The binder covers a largely hydrophobic surface of a DUF2867 domain-containing protein from an unclassified Arcobacter, where helices, strands and loops present aromatic and aliphatic side chains alongside a few charged ones.

The target's sequence is MLMNKVNISKTKASQDSLVYNSFNKIDYRDAFKMEYIKDTFQNIDEYAKIYFLSQPTWLRLISMNTISKQKIVDSIKQSNFQIDSNIGSWKIFTRNDKEIVFGDSMGFLDYRFSMRLDKTQTDDIEVSTVIKLNGLMGKYYFAGVRLMHTKFVIISLQNVFNSIK

The starting design, a 66-residue minibinder with three helices, is DDDDEDVEELEELLQEVLEAIAEETGDDELYRAAAAFARFLIRMARANKKNRREIKRAVRAFFGPF

The two are predicted to dock like this:
């Protein structure tokens, strides 16, 4: 069965997104929305849970540093998506009832990844990324990764769509 | 030497990721981009011992959020 292609588009993070407060200087930012899913998720936590559990093993390996789906399931239970807890290697830095901001710090690069669902204005789900580069190694590293990042985000949203159909 | 072993471990990890991308996505453009980036990382790690720790740390997160 071929995976159905869903309408995923590049956009700007919503104006009230928590992601804008991530860094004093943002070196790179992007956002994507998937316009399909109306009333599929009751709240942001349900969306985030499905996001983490819908990804194939290779995406878990390169983004969350684990091949184990069960480890992610256990992380979600322990975290309950609370600030300062972790889902795998992704720490939760801030949240509200519409949005959870995850991230990590790698020395030469810091990132935040936002998952957002605002049912009061739209039925779209939204993800956004902001990145702070620390020195030349960060610049070179991200210059190489940038194209792949875009493709991986789109693939990850396609996986969410396919898991809830 | 521990530094040489770190580079070999990095090569093995990157090869496993490349194989997964090929098998799971079938996306030749993505595979070629990832392979080129992997070769770049290995060259940087071999060329400069000081960069190895930073590259090793980056590879554990590999793409960050992606």
């Amino acid at each position: 069965m071929l995976m159905n292609k869903v309408n995923i588009s590049k956009t700007k993070a919503s104006q009230d997104s928590l992601v804008y407060n991530s860094f004093n200087k943002i070196d790179y930012r992007d956002a994507f929305k998937m316009e399909y899913i109306k009333d599929t998720f009751q709240n942001i936590d349900e969306y985030a849970k499905i996001y983490f559990l819908s990804q194939p093993t290779w995406l878990r390996l390169i983004s969350m540093n684990t091949i184990s789906k069960q480890k992610i399931v256990d992380s979600i239970k322990q975290s309950n998506f609370q600030i300062d807890s972790n889902i795998g290697s992704w720490k939760i830095f801030t949240r509200n009832d519409k949005e959870i901001v995850f991230g990590d710090s790698m020395g030469f690069l810091d990132y935040r990844f936002s998952m957002r669902l605002d049912k009061t204005q739209t039925d779209d789900i939204e993800v956004s990324t902001v990145i702070k580069l620390n020195g030349l190694m960060g610049k070179y590293y991200f210059a190489g990764v940038r194209l792949m990042h875009t493709k991986f985000v789109i693939i990850s949203l396609q996986n969410v769509f396919n898991s809830i159909k | 030497d521990d530094d040489d072993e770190d580079v070999e471990e990095l090569e093995e990890l990157l090869q496993e990721v490349l194989e997964a991308i090929a098998e799971e996505t079938g996306d030749d453009e993505l595979y070629r981009a990832a392979a080129a980036f992997a070769r770049f990382l290995i060259r940087m790690a071999r060329a400069n011992k000081k960069n190895r720790r930073e590259i090793k740390r980056a590879v554990r997160a590999f793409f960050g959020p992606f």

All structures and changes in binding described here are computed predictions, unconfirmed by measurement. Each trial makes substitutions in the working design, the best binder so far.

What do E to K at position 54 and F to S at position 62 do? They are predicted to be harmless, and the working design stays unchanged. In helix 3, lysine rests on target F108 as glutamate did, suggesting that charge matters little there. Loop residue 62 only grazes the target in either form.

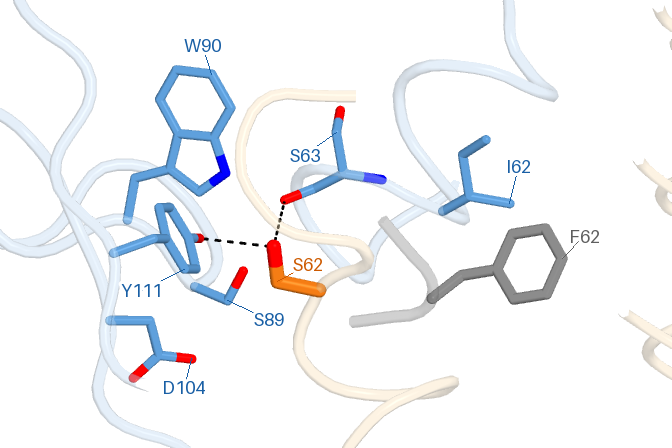
F to S at position 62 near target I62 and Y111, with the old binder overlaid on the new pose (old side chain gray, new orange, target blue). Throughout, dashed lines are the polar contacts of just the one model drawn; only those that persist from model to model count as bonds in the text.

How do L to A at position 18 and P to N at position 65 fare? They are predicted to diminish binding and are dropped. Binder L18, in helix 1, has no lasting contact, while P65, in the tail, sits against target W90, Y111 and F113. Proline's rigid ring may suit these aromatics, but the variant cannot be placed reliably.

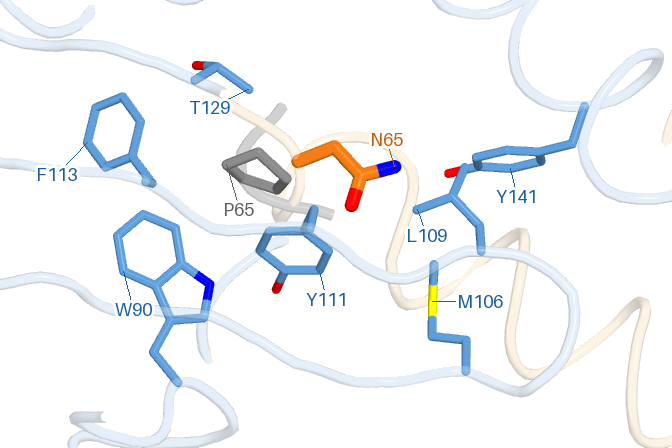
P to N at position 65, with target W90, Y111 and F113.

What about R to Y at position 60 with P to D at position 65? The pair is predicted to be harmful and is dropped. Binder R60, in helix 3, only brushes target N65, so replacing proline with a charge among aromatics is the likelier cause, though the new pose is uncertain.

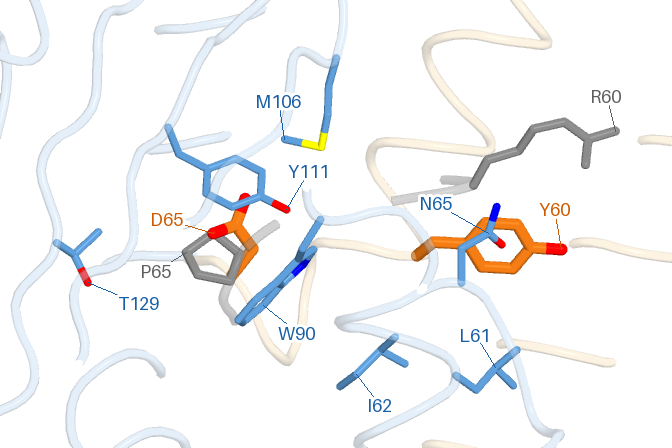
R to Y at position 60 and P to D at position 65, with target N65 and W90.

What follows from A to E at position 33 and E to Q at position 54? They are predicted to boost binding and enter the working design. In helix 2, alanine hardly reached target M148, whereas glutamate forms a salt bridge with target K151, which loses its bridge to binder D27. Glutamine stays on target F108. The new charge pair plausibly helps, but neither substitution is tested alone.

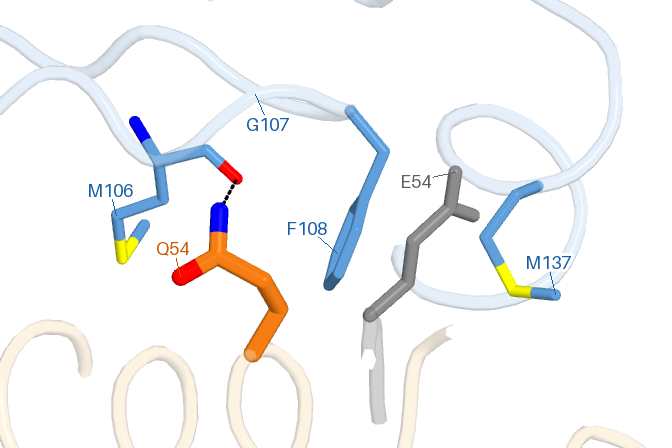
E to Q at position 54, with target M106 and F108.

How do N to G at position 48 and F to T at position 66 compare? They are predicted to diminish binding greatly and are discarded. In the working design, loop residue N48 touches target M137, and the terminal F66 lies against target F52, M64 and I87. Smaller side chains may forfeit this packing, though no dependable pose shows it.

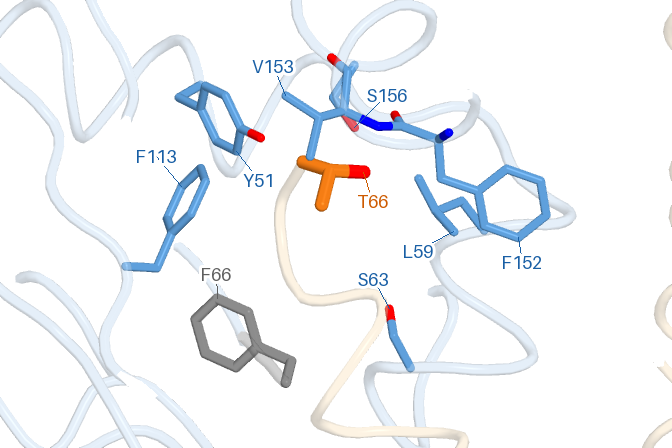
F to T at position 66, overlaid on the earlier design's pose, with target L59 and F152.

What happens with F to L at position 40 and A to K at position 61? The predicted effect is harmful, so neither is kept. Binder F40, in helix 2, covers target Y140 and G144, and A61, in helix 3, meets target M106. Losing the ring or crowding in a lysine could be responsible; the variant's placement is unresolved.

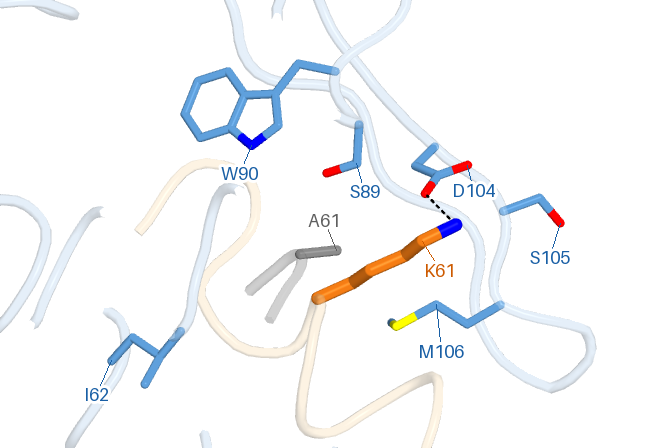
A to K at position 61, with target W90, D104 and M106.

And I to K at position 21 with F to L at position 63? This trial is predicted to be very harmful and is set aside. Binder I21, in helix 1, leans on target W58, while F63, in the tail, nestles among target L59, I62, M148 and F152. Added charge and a lost ring probably weaken these hydrophobic patches, although the new pose is unreliable.

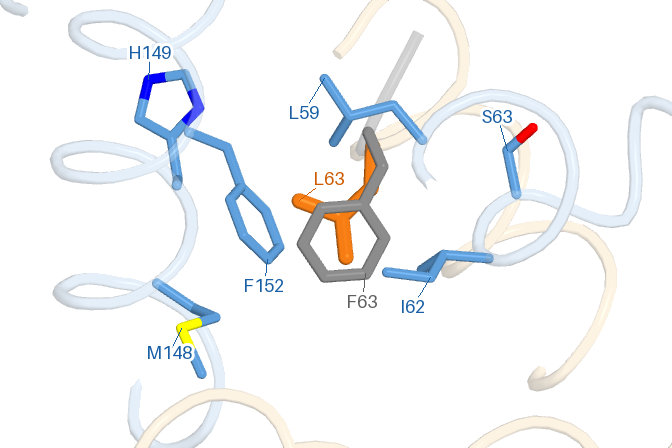
F to L at position 63, with target L59, I62, M148 and F152.

What comes of E to D at position 33 and R to I at position 57? They are predicted to diminish binding and are dropped. The shorter aspartate keeps the salt bridge to target K151 but loses the packing against it. In helix 3, isoleucine cannot make arginine's hydrogen bond to the backbone of target S105. Either loss could matter.

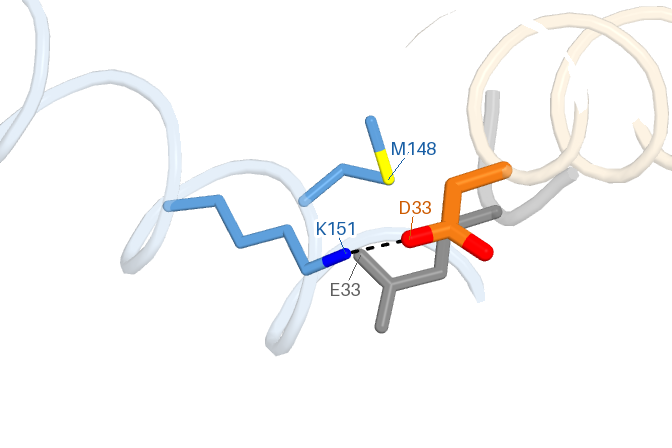
E to D at position 33, with target M148 and K151.

How does the tail take F to D at position 62 and F to Y at position 66? The pair is predicted to be harmful and is left behind. Binder F62 now sits among target I131, Y141, F142, V145 and H149; aspartate retains only Y141, adding a hydrogen bond that probably cannot repay the lost packing. Residue 66 shifts from target F52, M64 and I87 to L59.

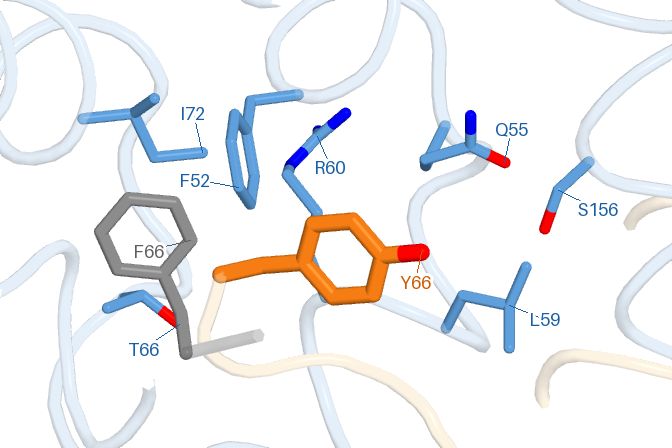
F to Y at position 66, with target F52, L59 and I72.

What does A to F at position 34 do alone? It is predicted to be helpful and joins the working design. Alanine only skimmed target M148, while the ring reaches from helix 2 to target I62 and F152, apparently filling spare hydrophobic space. Binder L30 also gains contact with target W58.

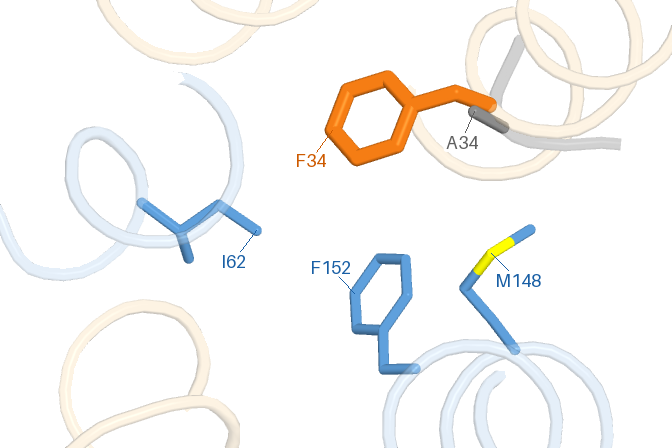
A to F at position 34, with target I62, M148 and F152.

What about E to L at position 33 with F to V at position 34? These are predicted to diminish binding and are not kept. Leucine touches target M148 and K151 but cannot form the salt bridge, and valine keeps target F152 but loses I62. Both charge and reach may count.

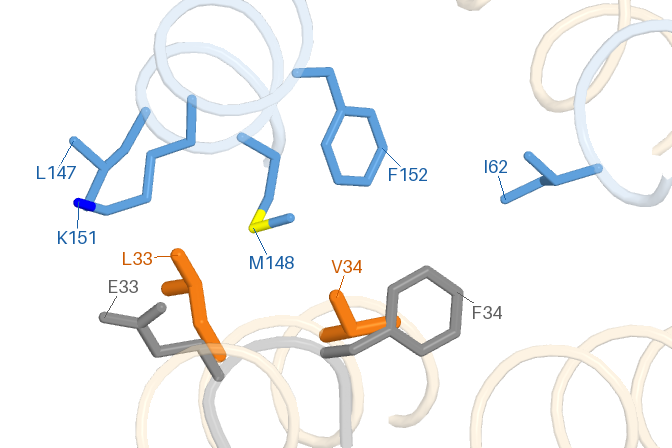
E to L at position 33 and F to V at position 34, with target I62, K151 and F152.

How do N to Y at position 51 and A to S at position 61 fare? They are predicted to boost binding and are carried forward. Residue 51, in helix 3, contacts target M137 either way. Serine preserves backbone hydrogen bonds to target W90 and Y111, and its hydroxyl adds bonds to target S89, D104 and Y111. That network may explain the gain, though tyrosine could contribute.

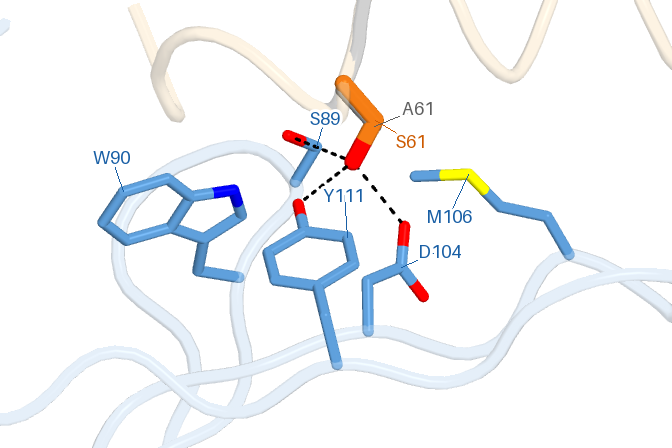
A to S at position 61, with target S89, D104 and Y111.

What is the effect of R to K at position 53? It is predicted to be harmless, and the working design stands. Neither side chain at this helix 3 site holds a target contact, and new contacts elsewhere bring no clear benefit.

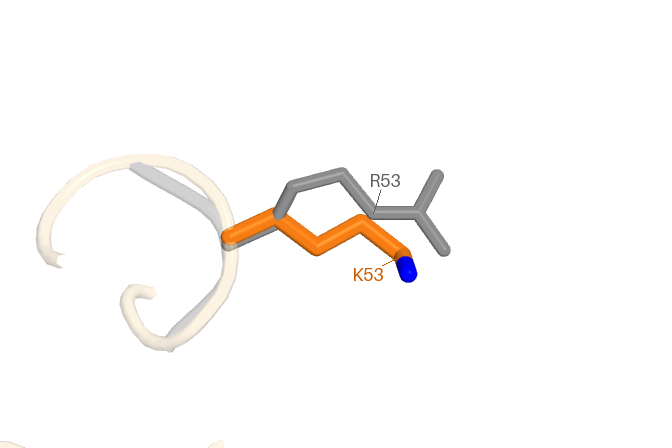
R to K at position 53, with no target residue near enough to draw.

What do F to T at position 37 and M to L at position 44 bring? They are predicted to be helpful and are adopted. In helix 2, threonine keeps contact with target V145 and M148, while leucine retains target M137 and Y141 but loses Y140. These contacts alone do not explain the gain. The helix may settle better, since binder F34 now meets target M148 and binder L41 meets target V145.

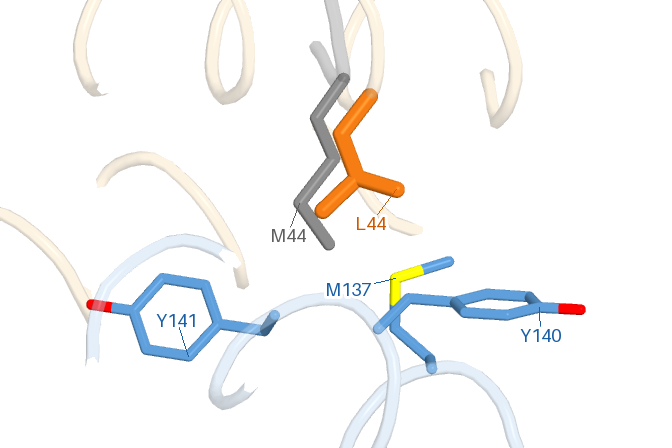
M to L at position 44, with target M137, Y140 and Y141.

How does V to A at position 59 compare? It is predicted to diminish binding, so valine stays. Valine presses from helix 3 onto target I62, which alanine scarcely reaches. Binder F34 loses that same partner, suggesting that valine supports the surrounding packing.

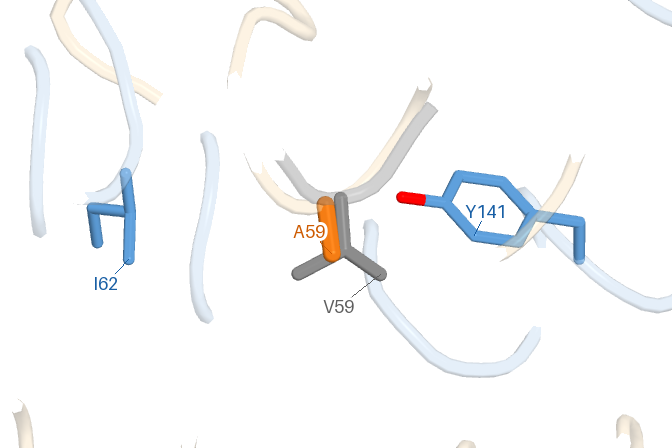
V to A at position 59, with target I62 and Y141.

What follows from E to Y at position 33 and F to L at position 40? They are predicted to be harmful and are dropped. Tyrosine lies against target L147 and K151 without the salt bridge, while leucine loses target Y140 and only brushes G144. Either could account for the decline.

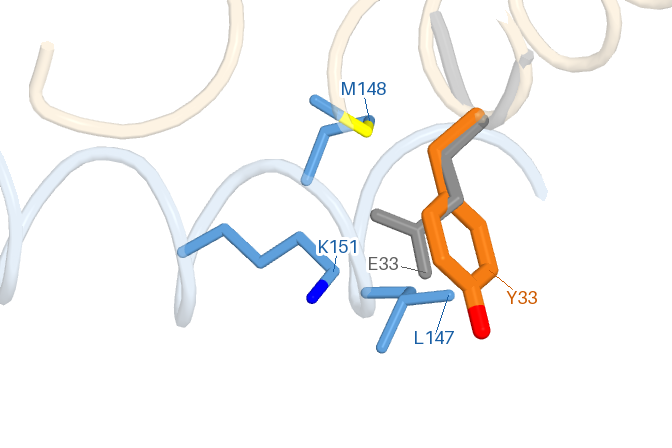
E to Y at position 33, with target L147, M148 and K151.

And T to V at position 37 with V to A at position 59? The pair is predicted to diminish binding and is not kept. Residue 37 holds target M148 but loses V145, and alanine again falls short of target I62. Since that alanine is unfavorable alone, the new valine's own effect is unclear.

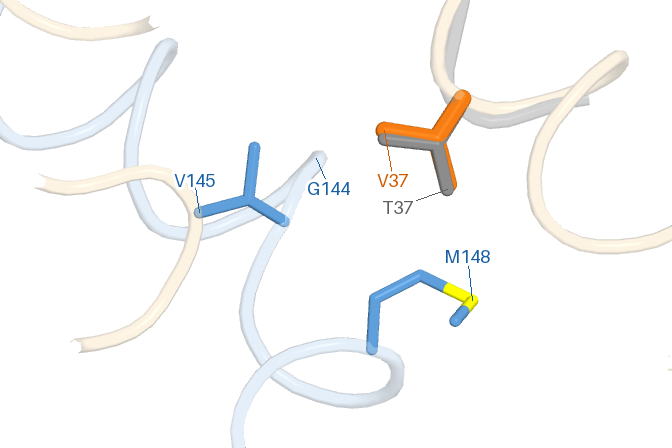
T to V at position 37, with target G144, V145 and M148.

The best design overall carries E33, F34, T37, L44, Y51, Q54 and S61, and is predicted to bind far better than the start. Its sequence is DDDDEDVEELEELLQEVLEAIAEETGDDELYREFAATARFLIRLARANKKYRRQIKRAVRSFFGPF

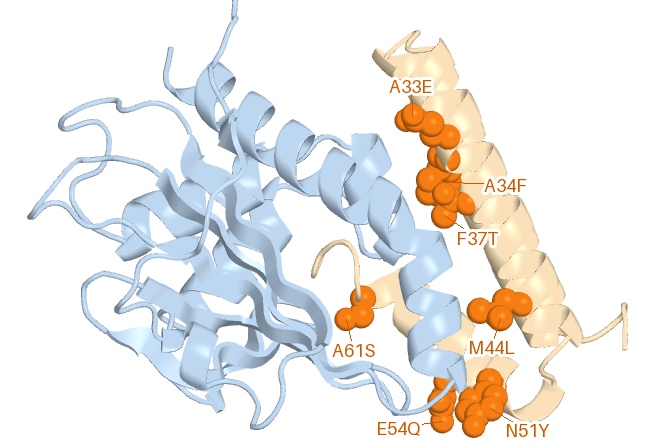
The final complex, with the target pale blue, the binder pale orange and side chains that differ from the start as orange spheres.

The predictions favor a binder with a hydrophobic center: rings at positions 34 and 63 against target I62, M148 and F152, supported by valine at 59. They also favor keeping binder I21 on target W58, binder F40 on target Y140, and the tail's F62, P65 and F66, although these are tested only in pairs. The preferred polar residues have specific partners: glutamate at 33 for target K151, arginine at 57 for target D104 and S105, and serine at 61 for target S89, D104 and Y111. Position 37 needs no ring, and positions 53 and 54 appear tolerant. The predictions argue against shrinking the central hydrophobic side chains, replacing them with charges, or giving up the glutamate at 33 or the proline at 65.